Designing a minibinder against a bacterial cytidine deaminase

The target was a bacterial cytidine deaminase, an enzyme that converts cytidine to uridine. Its site combined the beginning of the chain, including a short helix, with strands and loops from further along, offering nonpolar side chains bordered by charged ones. The binder was a 64-residue miniprotein that met this surface with two helices. All structures and outcomes here were predicted by computation, and none was measured.

Target sequence: MTEPTLDDYKTLLAAAEAVKERAYAPYSRFRVGAAVLAKSGVSYSGCNVENVSFGLTLCAERVALASAVAAGEREFLAVAIATDKDEPVSPCGACRQVLAEFGGDMVVVLPGKNGPTLRPLDSLLPSGFGPADLPPPGGAPPPKE

Starting binder sequence: DNNFILSILERIIEALYELMMKLVQKARKEKDPKEKEKLEIAIEIVQIMIEIVVDIREEVEKNQ

Here is the predicted structure of the unmutated complex.
Amino acid sequence: MTEPTLDDYKTLLAAAEAVKERAYAPYSRFRVGAAVLAKSGVSYSGCNVENVSFGLTLCAERVALASAVAAGEREFLAVAIATDKDEPVSPCGACRQVLAEFGGDMVVVLPGKNGPTLRPLDSLLPSGFGPADLPPPGGAPPPKE
Amino acid sequence: DNNFILSILERIIEALYELMMKLVQKARKEKDPKEKEKLEIAIEIVQIMIEIVVDIREEVEKNQ
């Protein structure tokens, strides 16, 4: 699969909505579901799994991505995010960075009034920080800007 | 006739979704940050247009 259709995005968002219902969110009472669409055409779902120690909470996007990677996926086309809020909720900064590791050209799929709202992941990364901004392994200095 | 008006509104919504999909595909492939930003703005404008036309459709349906 190289170019998802609108129906593919709708299906992905529906998967995120469904898995949201399984979230473990007793502390925030805010459920999040996510689904990633791999280039293979297979989707992988995840929901938030909270912990009383806030630093150990797993976000829905990371769970979905980790599940896909564990299944052997390395290339992704889209991520859908559904929450208990009426308005669309973009991934947080940390989740944006985790997703960007696998390509900033991924499409973020959010709920809209009549159908999905679509945003390229790159539009959500205003600083432009990515793997090219990191030093190479072995301590070489980073490239200039 | 409200049915005729509703059919026109549906055609407009369909055309705007087709345009949104084309712009998203183009933005995803665009390497130049300035051109990508222009495409992102266009996508946002089209999504606002969809919301407006959906609101108009809802008002017409409410008056049936």
């Amino acid at each position: 699969m190289t170019e998802p259709t609108l129906d593919d995005y709708k299906t992905l968002l529906a998967a995120a909505e469904a898995v949201k219902e399984r979230a473990y969110a007793p502390y925030s009472r805010f459920r999040v579901g996510a689904a990633v669409l791999a280039k293979s055409g297979v989707s992988y779902s995840g929901c938030n799994v909270e912990n009383v120690s806030f630093g150990l909470t797993l976000c829905a996007e990371r769970v979905a991505l980790a599940s896909a990677v564990a299944a052997g996926e390395r290339e992704f086309l889209a991520v859908a995010i559904a929450t208990d809020k009426d308005e669309p909720v973009s991934p947080c900064g940390a989740c944006r960075q985790v997703l960007a590791e696998f390509g900033g050209d991924m499409v973020v799929v959010l709920p809209g009034k009549n159908g999905p709202t679509l945003r390229p992941l790159d539009s959500l990364l205003p600083s432009g920080f990515g793997p090219a901004d990191l030093p190479p392994p072995g301590g070489a200095p980073p490239p200039k800007e | 006739d409200n049915n005729f008006i509703l059919s026109i509104l549906e055609r407009i919504i369909e055309a705007l979704y087709e345009l949104m999909m084309k712009l998203v595909q183009k933005a995803r492939k665009e390497k130049d940050p300035k051109e990508k930003e222009k495409l992102e703005i266009a996508i946002e404008i089209v999504q606002i247009m969809i919301e407006i036309v959906v609101d108009i459709r809802e008002e017409v349906e409410k008056n049936q």

Each round made one or more swaps in the running best, which at first was the starting binder.

Round 1. The first swap was Glu58 to Met, in the binder's second helix, where the glutamate had no lasting contact with the target. Following this swap, the complex showed unchanged predicted binding. Methionine found no steady partner either, which probably explains why trading a charge for a nonpolar chain mattered so little. The swap was not kept.

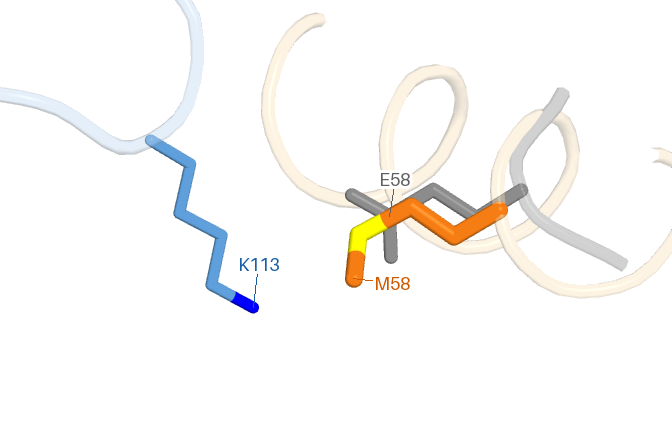
Glu58 to Met near target Lys113, with the old side chain in gray, the new one in orange and the target in blue. These views use one predicted model apiece and draw its polar contacts as dashes; the text follows the consensus of the predictions, so the two can differ.

Round 2. Tyr17 to Arg changed a first-helix residue that lay against target Leu6 and hydrogen-bonded to the backbone of target Gly115. The resulting design was predicted to be a looser binder than the running best. It could not be placed reliably on the target, so its contacts were unknown. Arginine can donate hydrogen bonds, but its flexible, charged chain was probably a poor substitute for a ring beside a leucine. Tyr17 stayed.

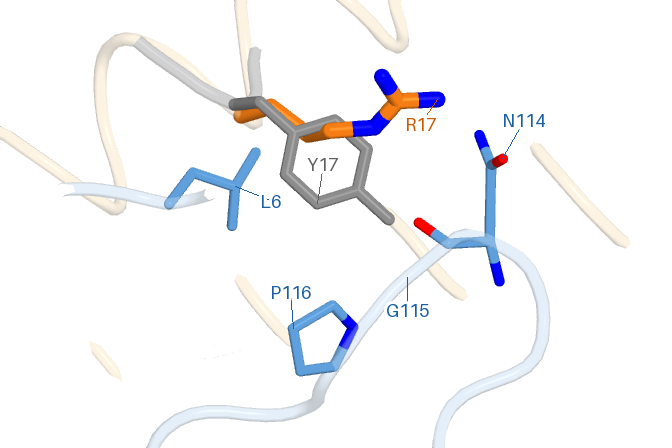
Tyr17 to Arg, with target Leu6, Asn114, Gly115 and Pro116.

Round 3. Glu58 to Gln replaced the same unengaged glutamate with its neutral amide counterpart. This binder was expected to hold the target about as tightly as the running best. Gln58 made no steady contact, and elsewhere binder Lys36 stopped resting against target Asp122. Together with the methionine result, this suggested that the charge at position 58 contributed little. The running best was unchanged.

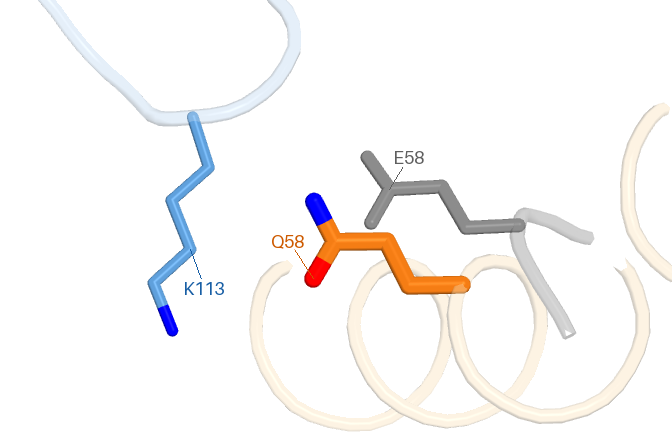
Glu58 to Gln, with target Lys113.

Round 4. Four swaps came together: Met20 to Phe, Ala27 to Val, Glu40 to Asp and Ile43 to Leu. In the first helix, Met20 had contacted target Leu118 and Ala27 had grazed Pro120. In the second, Glu40 had lain against target Pro120 and Ser123, and Ile43 against Pro120. Following these swaps, predicted binding was severely impaired, and no trustworthy arrangement of the complex emerged. Swaps that look conservative still alter shape, and these may have spoiled the fit around Leu118 and Pro120. No single one could be blamed, and all were dropped.

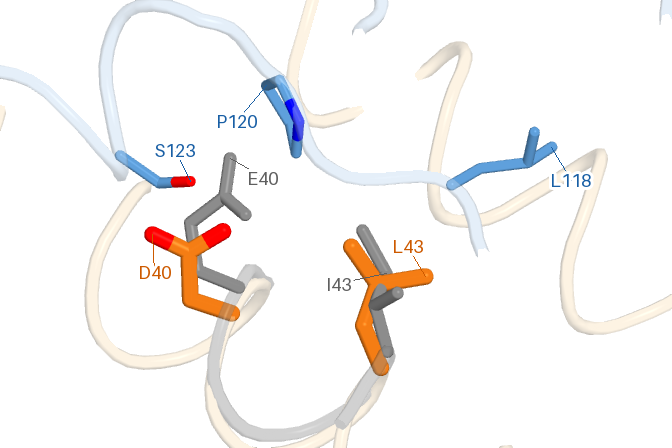
Glu40 to Asp and Ile43 to Leu, with target Leu118, Pro120 and Ser123.

Round 5. Arg28 to Tyr altered a first-helix residue that formed salt bridges with target Glu3 and Asp105 and also leaned on the latter. The result was a far looser predicted binder than the running best, with no dependable position on the target. Tyrosine removed the positive charge and put a bulky, rigid ring between acidic residues, and either change could have contributed. Arg28 was retained.

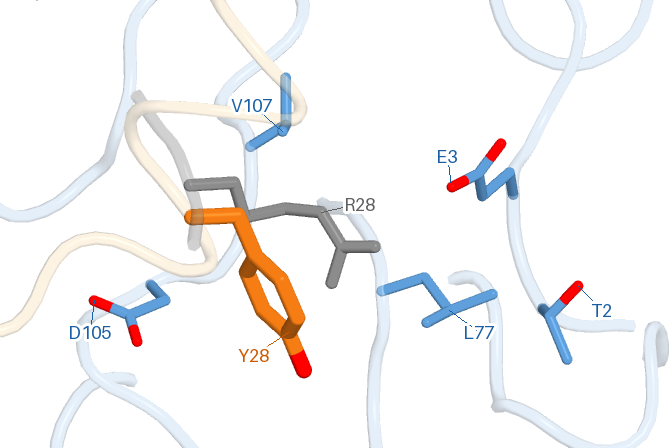
Arg28 to Tyr, with target Thr2, Glu3, Leu77, Asp105 and Val107.

Round 6. Lys36 to Arg, early in the second helix, replaced a lysine that touched target Asp122 and made a salt bridge with it. This binder was predicted to bind about as tightly as the running best. Arginine preserved the salt bridge, though not the close packing, so either positive side chain apparently served. The lysine stayed.

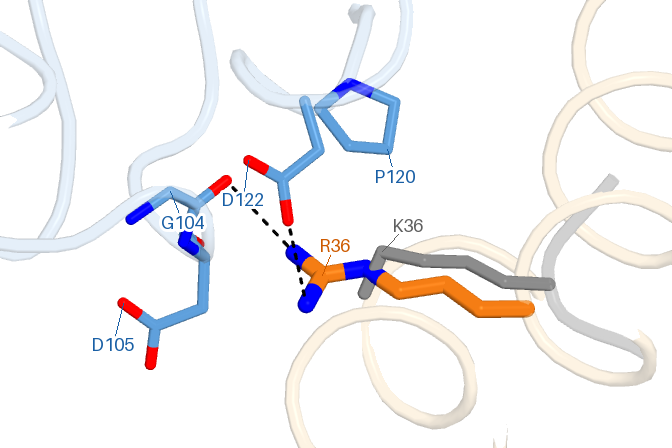
Lys36 to Arg, with target Gly104, Asp105, Pro120 and Asp122.

Round 7. Tyr17 to His returned to the binder residue that reached both target Leu6 and the Gly115 backbone. Following the swap, the complex showed impaired predicted binding, and its geometry was too uncertain to read. Histidine is aromatic but shorter and more polar than tyrosine. As with arginine, the likely difficulty was supplying a nonpolar face and a well-placed hydrogen bond at once. The swap was discarded.

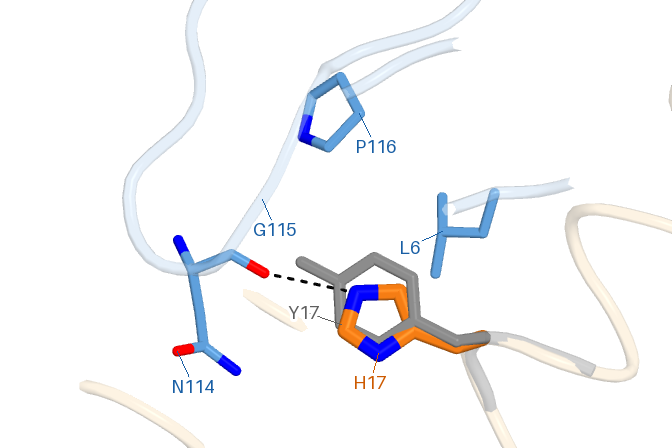
Tyr17 to His, with target Leu6, Asn114, Gly115 and Pro116.

Round 8. Met21 to Thr shortened a first-helix side chain that sat against target Thr5, Leu6 and Tyr9. The design was modelled to be about as tight a binder as the running best. Threonine only brushed target Pro4, Leu6, Tyr9 and Leu118, but binder Tyr17 settled against Gly115 and binder Gln25 gained a hydrogen bond to the Pro4 backbone. Those adjustments may have offset the lighter contact. The swap was not adopted.

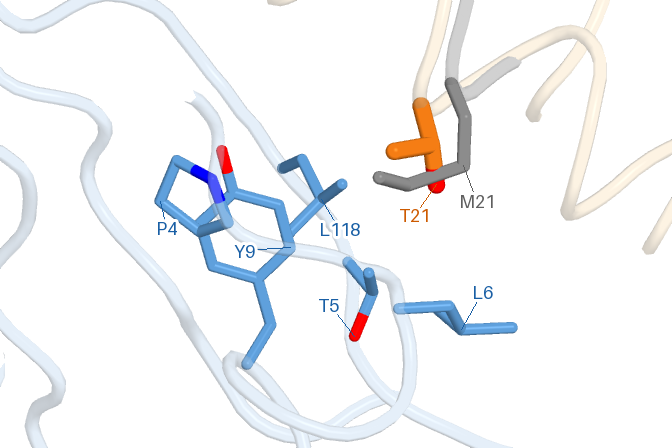
Met21 to Thr, with target Pro4, Thr5, Leu6, Tyr9 and Leu118.

Round 9. This round combined Tyr17 to Met, Gln25 to Arg, Glu40 to Met and Arg57 to Leu. On the target, Tyr17 had engaged Leu6 and Gly115, Gln25 had touched Glu3, Glu40 had met Pro120 and Ser123, and Arg57 had hydrogen-bonded to Asn114. This binder was expected to bind less tightly, and its placement was unresolved. Losing Tyr17 was a plausible cause given the earlier rounds, but leucine also could not reproduce the hydrogen bond of Arg57, and the effects could not be separated. None was kept.

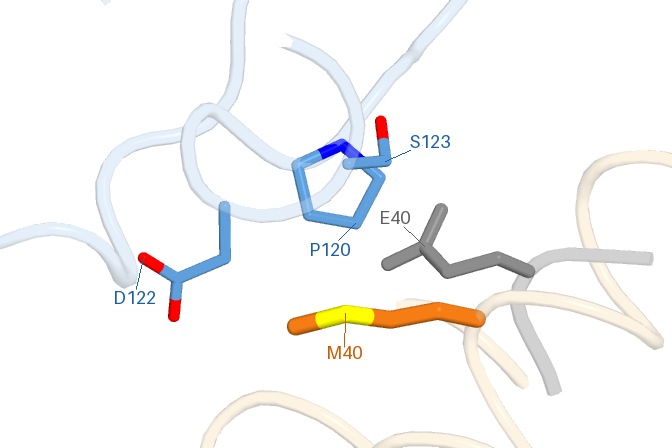
Glu40 to Met, with target Pro120, Asp122 and Ser123.

Round 10. Gln47 to Asn shortened a second-helix amide that rested on target Thr117 and hydrogen-bonded to the backbone of Leu118. Following this swap, the complex showed improved predicted binding. Asparagine made the same contacts, so these alone did not explain the gain. A shorter side chain may have reached the strand with less flexibility to give up. This design became the running best.

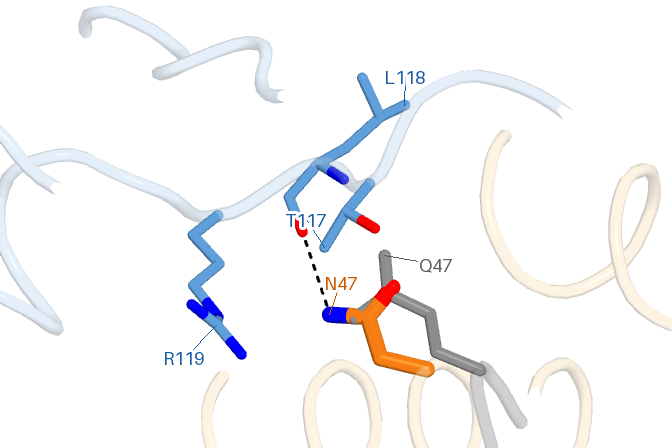
Gln47 to Asn, with target Thr117, Leu118 and Arg119.

Round 11. Glu61 to Arg reversed a charge near the end of the second helix, where the glutamate had no regular target partner. The resulting binder was predicted to be about as tight as the running best. Arginine also stayed clear of the target, so the position was probably too remote to matter. Glu61 remained.

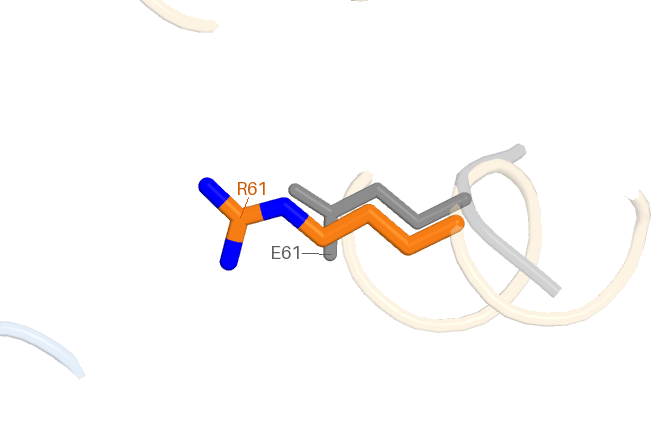
Glu61 to Arg, with no target residue near enough to draw.

Round 12. The swaps were Ile13 to Glu, Gln25 to Ala, Arg28 to Ser and Glu40 to His. In the running best, Ile13 grazed target Asn114, and Gln25 grazed Glu3 and Pro4. Arg28 made a salt bridge with target Glu3, touched Val107 and hydrogen-bonded to the Thr2 and Asp105 backbones. Glu40 lay against target Pro120, Ser123 and the like-charged Asp122. This binder was expected to bind about as tightly as the running best. Glu13 gained a hydrogen bond to Asn114, and His40 kept the packing while hydrogen-bonding to Asp122. Ala25 merely brushed Glu3, as Ser28 did Asp105. Elsewhere, binder Glu44 met target Arg119 and binder Asn47 left Thr117. Gains and losses may have cancelled, and the set was not kept. Arg28 was evidently dispensable in this company, which hinted that bulk had been part of tyrosine's problem in round 5.

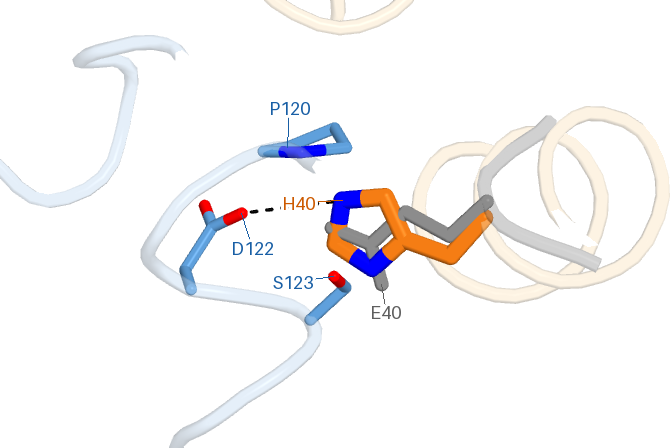
Glu40 to His, one of this round's swaps, with target Pro120, Asp122 and Ser123.

Round 13. Glu40 to His was made alone, replacing the glutamate that touched target Pro120 and Ser123 and sat close to the negative Asp122. Following the swap, predicted binding improved. Histidine contacted the same residues, this time without a hydrogen bond to Asp122, while binder Asn47 again lost touch with Thr117. The likeliest benefit was relief of charge repulsion with the packing preserved. His40 joined Asn47 in the running best.

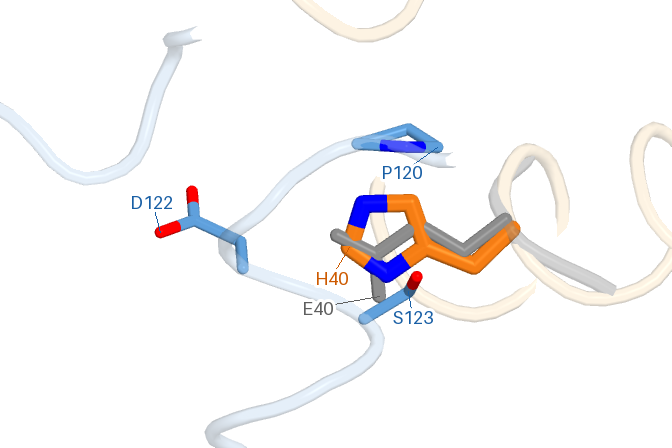
Glu40 to His alone, with target Pro120, Asp122 and Ser123.

Round 14. Glu18 to Asp, Met21 to Val, Gln25 to Ala and Glu51 to Asp each shortened a binder side chain. Neither glutamate had a steady contact, while Met21 lay against target Thr5, Leu6 and Tyr9, and Gln25 against Glu3. The result was a tighter predicted binder than the running best. Val21 held Leu6 and Tyr9, Ala25 still met Glu3, Asp51 reached target Lys113, and Asp18 remained unengaged. Binder Arg28 also nestled against target Glu3 and Leu77, and Asn47 regained Thr117. Smaller side chains may have let the helices seat better, though no swap could take individual credit. All four were carried forward.

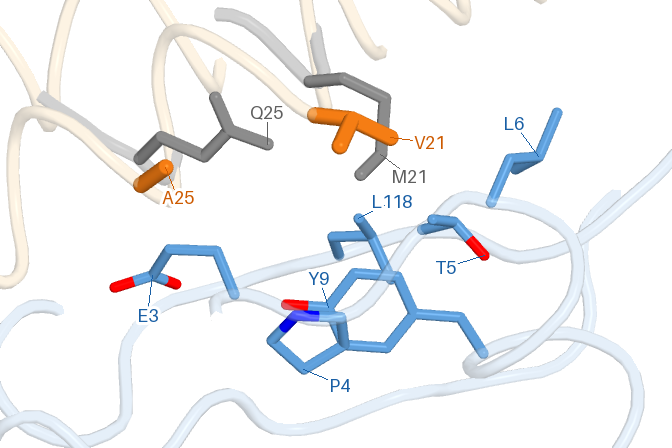
Met21 to Val and Gln25 to Ala, with target Glu3, Pro4, Thr5, Leu6, Tyr9 and Leu118.

Round 15. Ile43 to Pro changed the second-helix residue that rested on target Pro120. This binder was expected to bind less tightly than the running best. Pro43 only skimmed target Leu118 and Pro120, and binder Lys36 lost its salt bridge with Asp122, although binder Lys29 and Glu44 gained contact with target Glu3 and Arg119, respectively. Proline lacks the backbone hydrogen that a helix relies on, so distortion may have compounded the poorer packing. Ile43 stayed.

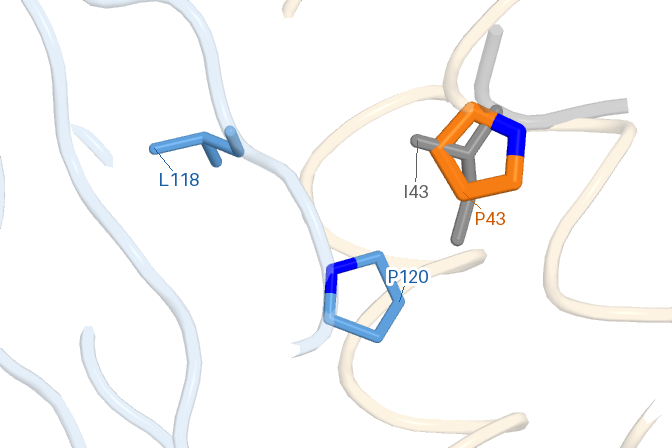
Ile43 to Pro, with target Leu118 and Pro120.

Round 16. Asn47 to Trp put a large ring where the binder's amide touched target Thr117 and hydrogen-bonded to the Leu118 backbone. Following this swap, the complex showed impaired predicted binding. Tryptophan lay against Thr117 and Arg119 but made no such bond. Binder Tyr17 also lost its hold on Gly115, and Val21 parted from Tyr9. New contacts from binder Lys29 to Glu3, Glu44 to Arg119 and Glu58 to Lys113 did not compensate. The ring probably shifted the binder off its seat, and Asn47 was retained.

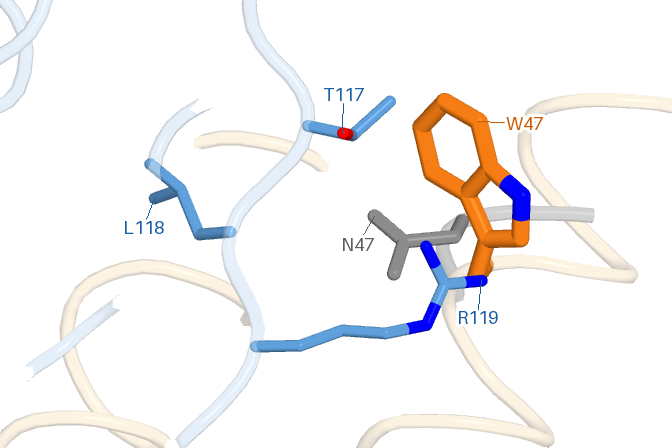
Asn47 to Trp, with target Thr117, Leu118 and Arg119.

The best design overall came from round 14 and carried Asp18, Val21, Ala25, His40, Asn47 and Asp51. Its predicted binding was far better than that of the starting binder, and its interface was modelled with confidence.

Final binder sequence: DNNFILSILERIIEALYDLMVKLVAKARKEKDPKEKEKLHIAIEIVNIMIDIVVDIREEVEKNQ

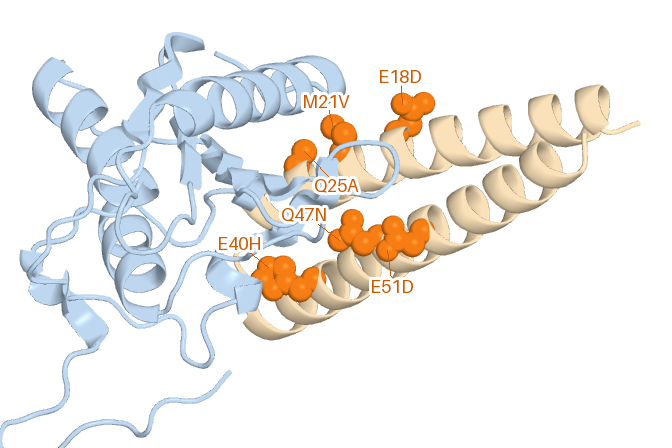
The final complex, with the target in pale blue, the binder in pale orange and side chains that differ from the start as orange spheres.

For this target, the predictions favored a nonpolar center anchored by hydrogen bonds to the target's backbone. On the first helix, that meant tyrosine at 17 for target Leu6 and Gly115, with Met20 and Val24 covering Leu118 and the latter also meeting Val107. Small side chains sufficed at 21 and 25. On the second helix, they favored isoleucine at 43 against Pro120, a short amide at 47 for the Leu118 backbone, and histidine over glutamate at 40 beside Asp122.

Around that center, the favored design paired opposite charges: binder Arg28 with target Glu3, Lys36 with Asp122, Glu44 with Arg119, and Asp55 with Lys113. Binder Asp51 also touched Lys113, and Val54 and Arg57 met Asn114, though most of these edge contacts were never tested singly. Swaps at 58 and 61 made little difference. The predictions argued against replacing Tyr17, placing a large ring at 28 or 47, putting proline at 43, and leaving a negative charge at 40 next to target Asp122.